Scientist: The starting design is a nanobody against a Nudix hydrolase domain-containing protein from Actinomycetes.

The target sequence is MEPLAAEVWVIDPACTHVLLVRHRWRGWVPPGGKVEPGETPRAAASRELVEETGVWAELLPVPAAVSVRSYRADWSPTLGLSYAAIVDRDVPLDGQSGQPPRWFDLGEEWESVFPEDRGRIRAHVRRLAAGRSGAAC

The nanobody sequence is QGQLVESGGGLVQPGGSLRLSCADAGSSFAINLLAWYRQAPGKERELVARITDENDTYYADFVKGRFTISRDNAKSTLYLQMNSLKPEDTAMYYCARWSTENFRLRVYWGQGTRVTVSA

This is the structural model for those sequences.
């Protein structure tokens, strides 16, 4: 499995919302993309976060999740790493080319080819709350 | 964290200049991402310019060439030199500082300084 992807689950401090970006055919997805040659997954996640949202956030030390998924119906599965970052909701956003990022309530559904993401993010939020992190919830 | 205090606003004629300052009243002016935003009556707050701790700058399309953002870390002060002012630049100007505390990214805003450009 050669392609590697990285993304960031950007969560507010109350752990009620996630910041998503609009993808042409995938719908609303966490900011992220392909890991480039010579780049770590963490560096790729940070780069994509800034590029897609204008947010310069420090990622939490431990990845939130790992997955294997096809990003197109006819592609081989890709290994993906999901990081997390905690960002106040009033931090200014600066999306790519007129596609503003948007905060979604974790209690609402959103259009996506990855409907399981909401559940994966909610599970991670519960682990943050149980772990007594000073960063969130 | 200290408060951000803007100054240097005022009334100026078209074509004039102003220099805005933003002082961090606290003693711990950290090397952070800093920016100027503005808000005209009835409009949303919009980015004017931003500067990183490595002095990389970005300017909104409407202000390129007329405004210069800079910082003086020894004085814990952010500046906006505004030249060739137009009536469209009339707005309340705010400085902003991004800070990460315990892995939480927050933004702090000043109270604003008013700039009025009119004949």
């Amino acid at each position: 499995m050669e392609p590697l992807a990285a993304e960031v689950w950007v969560i507010d401090p109350a752990c009620t919302h996630v910041l998503l970006v609009r993808h042409r055919w995938r719908g609303w997805v966490p900011p992220g993309g392909k890991v480039e040659p010579g780049e770590t997954p963490r560096a790729a996640a940070s780069r994509e976060l800034v590029e897609e949202t204008g947010v310069w956030a420090e990622l939490l030390p431990v990845p939130a999740a790992v997955s294997v998924r096809s990003y197109r119906a006819d592609w081989s599965p890709t290994l993906g790493l999901s990081y997390a970052a905690i960002v106040d909701r009033d931090v200014p956003l600066d999306g790519q080319s007129g596609q503003p990022p948007r905060w979604f309530d974790l209690g609402e559904e959103w259009e996506s080819v990855f409907p399981e993401d909401r559940g994966r993010i909610r599970a991670h939020v519960r682990r943050l709350a149980a772990g007594r992190s000073g960063a969130a919830c | 964290q200290g408060q951000l205090v803007e100054s240097g606003g005022g009334l100026v004629q078209p074509g004039g200049s102003l220099r805005l300052s933003c002082a961090d009243a606290g003693s711990s002016f950290a090397i952070n991402l800093l920016a100027w935003y503005r808000q005209a009556p009835g409009k949303e707050r919009e980015l004017v310019a931003r500067i990183t701790d490595e002095n990389d700058t970005y300017y909104a399309d409407f202000v390129k060439g007329r405004f210069t953002i800079s910082r003086d870390n020894a004085k814990s002060t952010l500046y906006l030199q505004m030249n060739s002012l137009k009536p469209e630049d009339t707005a309340m100007y705010y400085c902003a500082r991004w800070s990460t505390e315990n892995f939480r990214l927050r933004v702090y805003w000043g109270q604003g300084t008013r700039v009025t450009v009119s004949a």

How does it sit?

Colleague: Structures and binding outcomes alike are computed here, not measured. Numbering runs sequentially along each chain, not by an antibody scheme. In the binder's CDR3, L105 packs against target A57, V87 and V91 and makes backbone hydrogen bonds with target I86 and D88. Binder F103 lies across target E58, L60 and P61, and binder R106 forms a salt bridge with target D88. Binder Y37, W98, V107 and W109 gather around target P92, while binder L33 and R50 meet target W56.

Scientist: What is the verdict on the binder edit V107H?

Colleague: Strongly detrimental, by prediction. The valine rests on target V91 and P92, and with histidine no reliable binding pose emerges. A larger, polar ring probably suits this nonpolar spot poorly. The start remains the parent sequence, meaning the best so far, from which each new design is made.

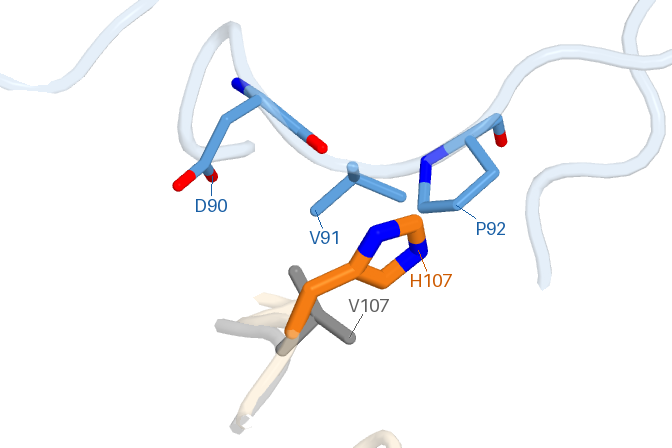
V107H is overlaid on the parent pose, with the old side chain gray, the new one orange and target D90, V91 and P92 blue. Here and below, any dashes link polar atoms that lie close in one sampled model; some don't hold up in repeat predictions, and the text doesn't count them.

Scientist: Is W98F with F103G likely to strengthen binding?

Colleague: No, it is predicted to weaken it greatly. Binder W98 touches target P92, and binder F103 covers target E58, L60 and P61. This design has no dependable pose. Losing a whole side chain to glycine is a plausible cause, but the pair alone cannot show that.

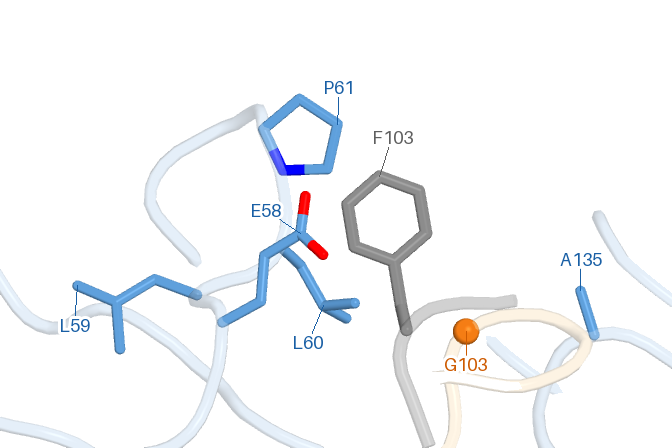
F103G is shown beside target E58, L60 and P61.

Scientist: Should L33N with R50N be considered a downgrade?

Colleague: Yes, a large predicted downgrade. Both original residues lean on target W56, and the arginine also pairs with target D94. The binder can no longer be placed with confidence, perhaps because short, neutral amides offer the tryptophan little nonpolar surface and cannot form a salt bridge.

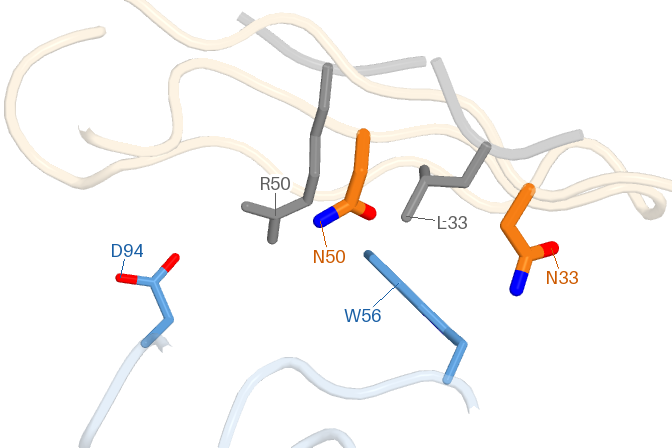
R50N and L33N are shown with target W56 and D94.

Scientist: Does F103I with R106N improve binding?

Colleague: No, predicted binding is far worse, and the pose is uncertain. The edits remove the ring lying on target L60 and P61 and the positive charge paired with target D88. Either loss could matter.

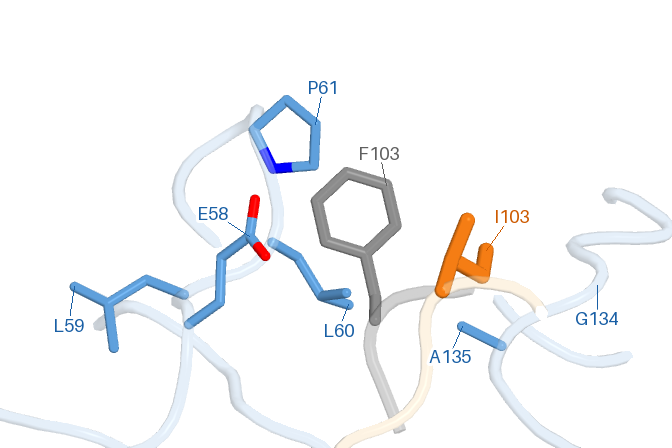
F103I is overlaid on the parent pose near target E58, L60 and P61.

Scientist: And the verdict on N102T with F103Y?

Colleague: Heavily detrimental in the prediction. Binder N102 hydrogen-bonds to the backbone of target G134, which threonine may not reach. Tyrosine keeps the ring but brings a hydroxyl toward a partly nonpolar patch. Without a trustworthy pose, both explanations are conjecture.

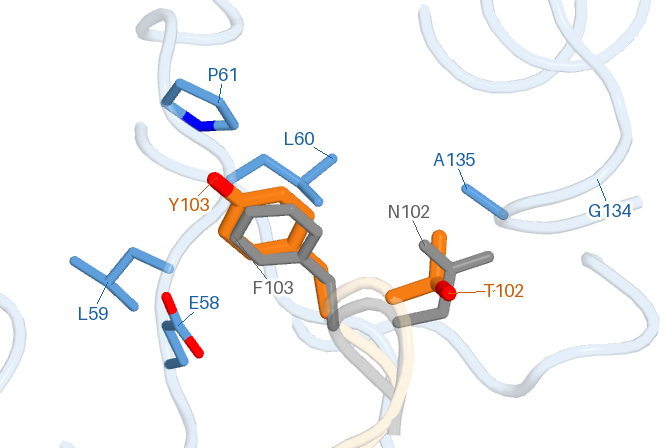
F103Y and N102T are shown near target L60, P61, G134 and A135.

Scientist: Is N102D with F103G likely to bind more tightly?

Colleague: No, it is expected to bind much more weakly, and it finds no convincing pose. Aspartate cannot donate a side-chain hydrogen bond to target G134 as asparagine can, and glycine has no side chain to cover target L60 and P61. Both may contribute.

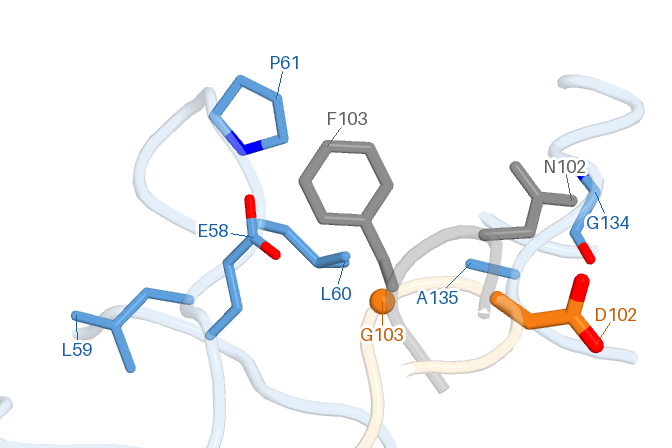
F103G and N102D are overlaid on the parent pose by target L60, P61 and G134.

Scientist: Would R50F with W98M be a step down from the parent sequence?

Colleague: Yes, a steep one, as modelled. Phenylalanine might still meet target W56 but cannot pair with target D94, and methionine replaces the broad ring against target P92 with a flexible chain. The resulting placement is too uncertain to say which matters.

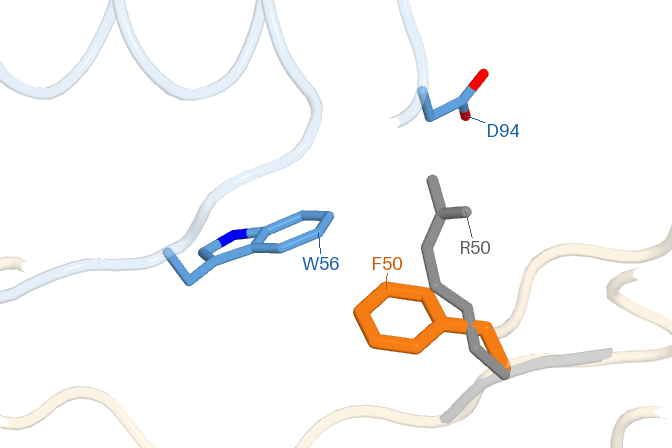
R50F is overlaid on the parent pose beside target W56 and D94.

Scientist: Does R50I with R106L help binding?

Colleague: No, computed binding is far worse, with no reliable pose. These arginines form salt bridges with target D94 and D88, respectively. Hydrocarbon replacements would leave those acids without their partners, which may explain the drop.

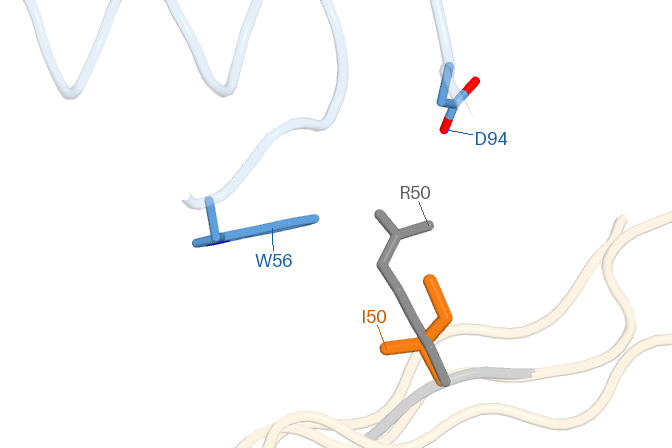
R50I is overlaid on the parent pose next to target W56 and D94.

Scientist: What is the verdict on Y58K?

Colleague: Beneficial, by prediction. Binder Y58, in CDR2, has no lasting contact with the target, whereas lysine forms a salt bridge with target D94. Binder R50 gives up its own bridge there but stays against target W56. A long, positive side chain apparently puts an idle position to use, and this design becomes the parent sequence.

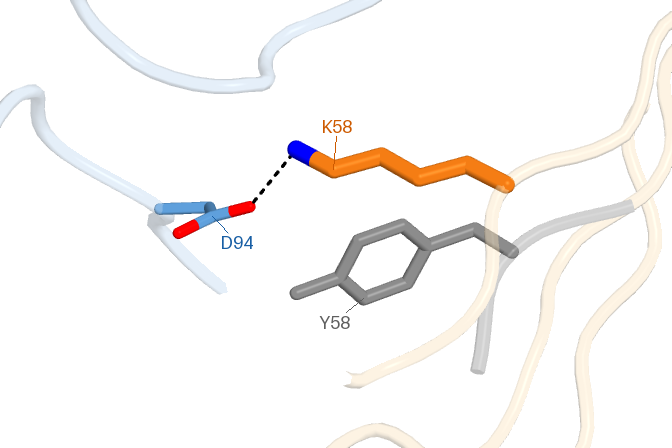
Y58K is shown with target D94.

Scientist: Is R50Y with F103Y likely to strengthen binding?

Colleague: No, it is predicted to weaken it sharply. Binder Y50 still meets target W56, binder Y103 keeps the old contacts and adds target A135, and binder W98 gains target V55 and W56. However, binder K58 loses its bridge to target D94, and binder L105 loses target V91. Those losses elsewhere may outweigh the added packing.

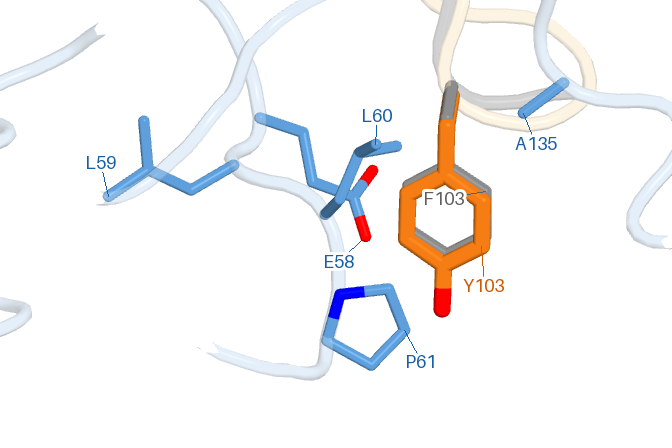
F103Y is shown against target E58, L60, P61 and A135.

Scientist: Should N102S with L105E count as a downgrade?

Colleague: Yes, a severe predicted one, with no credible pose. Serine may fall short of the hydrogen bond to target G134. Glutamate would put a charge where leucine nestles among target A57, V87 and V91. Burying an unpaired charge is usually costly, though that edit is not isolated here.

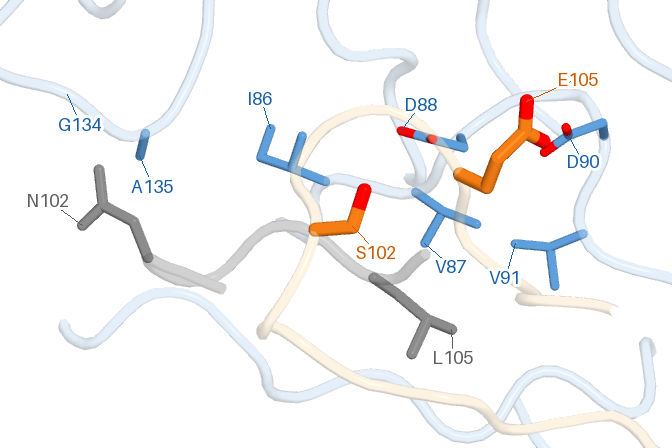
L105E and N102S are overlaid on the parent pose near target I86, V87, V91 and G134.

Scientist: Does W98F with R104I improve binding?

Colleague: Yes, predicted binding improves. Binder F98 keeps target P92 and adds target V91. Binder I104 packs against target P13 and I86 as the arginine does in the parent sequence, but without its salt bridge to target D88. Binder K58 also loses its bridge, and binder R106 its packing on target D88. A better nonpolar fit may compensate, though neither edit earns the credit alone. Both carry forward, and the result points to glycine as the likelier problem in the earlier W98F and F103G pair.

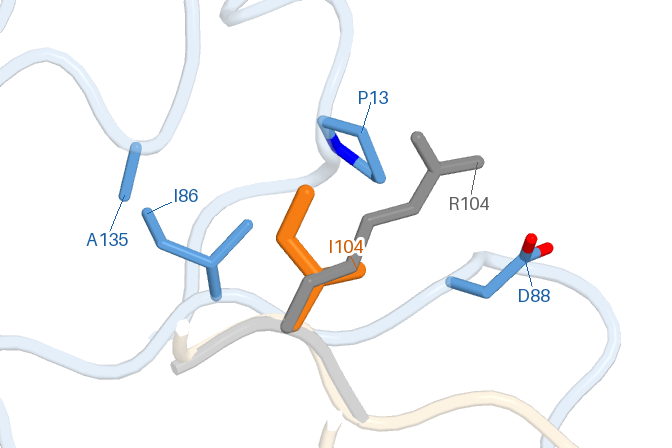
R104I is shown with target P13, I86, D88 and A135.

Scientist: And the verdict on I104F?

Colleague: Strongly detrimental, as computed. Phenylalanine touches target P13 and I86 just as isoleucine does, but binder V107 loses target P92. The rigid ring may nudge CDR3 out of position, although the contacts only partly explain so large a drop.

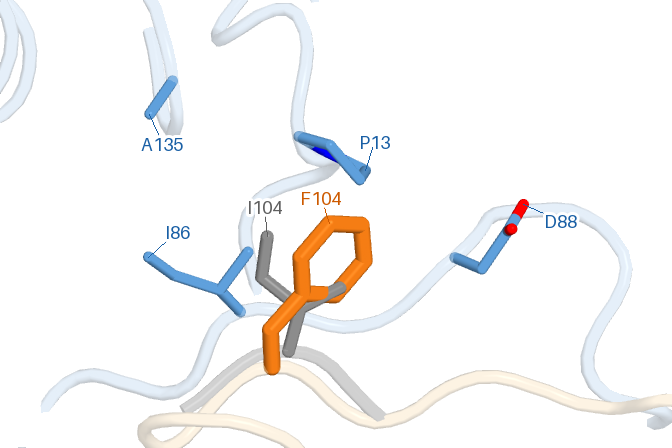
I104F is shown beside target P13 and I86.

Scientist: Is F98Y with N102F likely to tighten binding?

Colleague: No, it is expected to weaken it. Binder Y98 keeps target V91 and P92, and binder F102 rests on target A135, which the asparagine now only grazes. The contacts do not explain the decline, though a hydroxyl beside nonpolar residues could carry a cost.

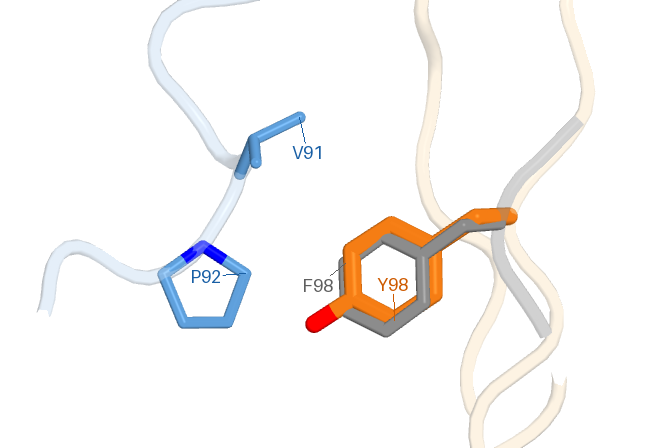
F98Y is shown with target V91 and P92.

Scientist: Is R50V with L105A a downgrade from the parent sequence?

Colleague: Yes, a predicted downgrade. Valine loses the arginine's steady contact with target W56. Alanine keeps target A57 and V87 and the backbone hydrogen bonds to target I86 and D88, but no longer reaches target V91. Both side chains seem too short, while the surviving backbone pairing may limit the damage.

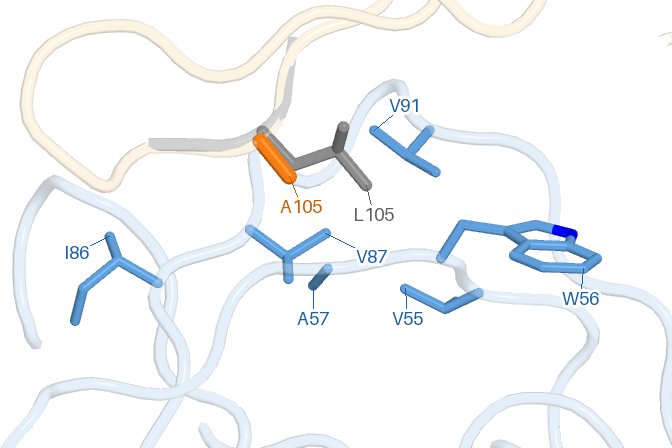
L105A is shown among target A57, I86, V87 and V91.

Scientist: Does T52F with V107Y improve binding?

Colleague: No, modelled binding is much worse. Binder T52 touches target W56, and binder V107 fits against target D90, V91 and P92. With rings at both positions, no dependable pose appears. Crowding is plausible and would agree with V107H, but T52F may share the blame.

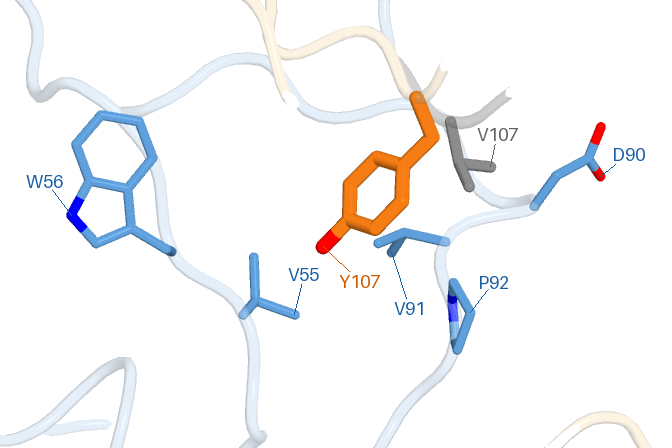
V107Y is shown near target W56, D90, V91 and P92.

Scientist: What is the verdict on L33V with D53P?

Colleague: Beneficial, the prediction says. Valine keeps the leucine's contact with target W56, and binder position 53 has no steady target contact before or after. Binder K58, however, regains its salt bridge to target D94. The effect may be indirect, with proline stiffening CDR2 or the smaller valine letting it settle. Both edits join the parent sequence.

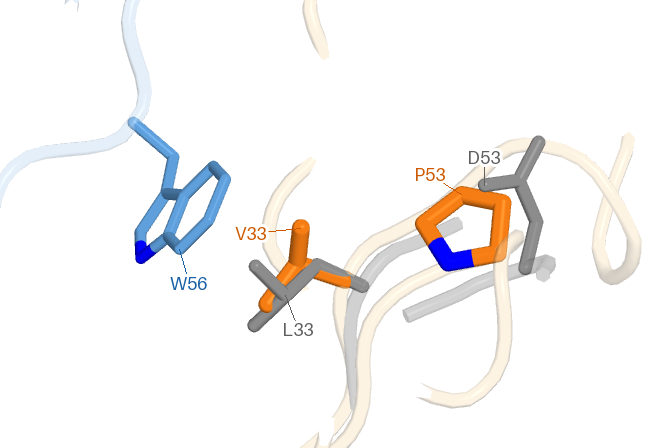
L33V and D53P are shown with target W56.

Scientist: Which design ranks best overall?

Colleague: The one carrying L33V, D53P, Y58K, W98F and R104I. Its predicted binding is far better than the start's, and its interface is modelled with confidence.

Its sequence is QGQLVESGGGLVQPGGSLRLSCADAGSSFAINVLAWYRQAPGKERELVARITPENDTKYADFVKGRFTISRDNAKSTLYLQMNSLKPEDTAMYYCARFSTENFILRVYWGQGTRVTVSA

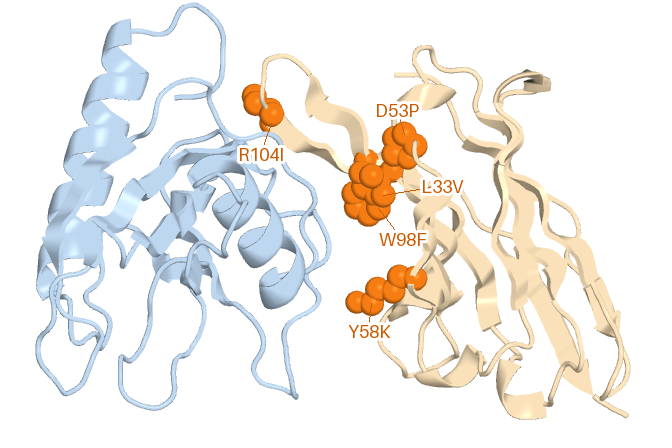
The final complex shows the target in pale blue, the binder in pale orange and the side chains that differ from the start as orange spheres.

Scientist: So what does this target want from a binder?

Colleague: The predictions favor a closely fitted, largely nonpolar CDR3. Binder L105 covers target A57, V87 and V91 while pairing with the target backbone. Beside it, they favor phenylalanine at binder 103 for target L60 and P61, and a branched aliphatic residue at binder 104 for target P13 and I86. Target P92 is best enclosed by the binder's compact V107 and aromatic Y37, F98 and W109, and target W56 by binder V33, R50 and T52. Positive side chains at binder 58 and 106 complement target D94 and D88.

They disfavor histidine at binder 107 and phenylalanine at binder 104. Less certainly, because these edits come only in pairs, they also argue against tyrosine at binder 107, a charged or shortened residue at binder 105, and replacing binder R50, F103 or R106. Extra packing is not favored when it comes at the expense of this central fit.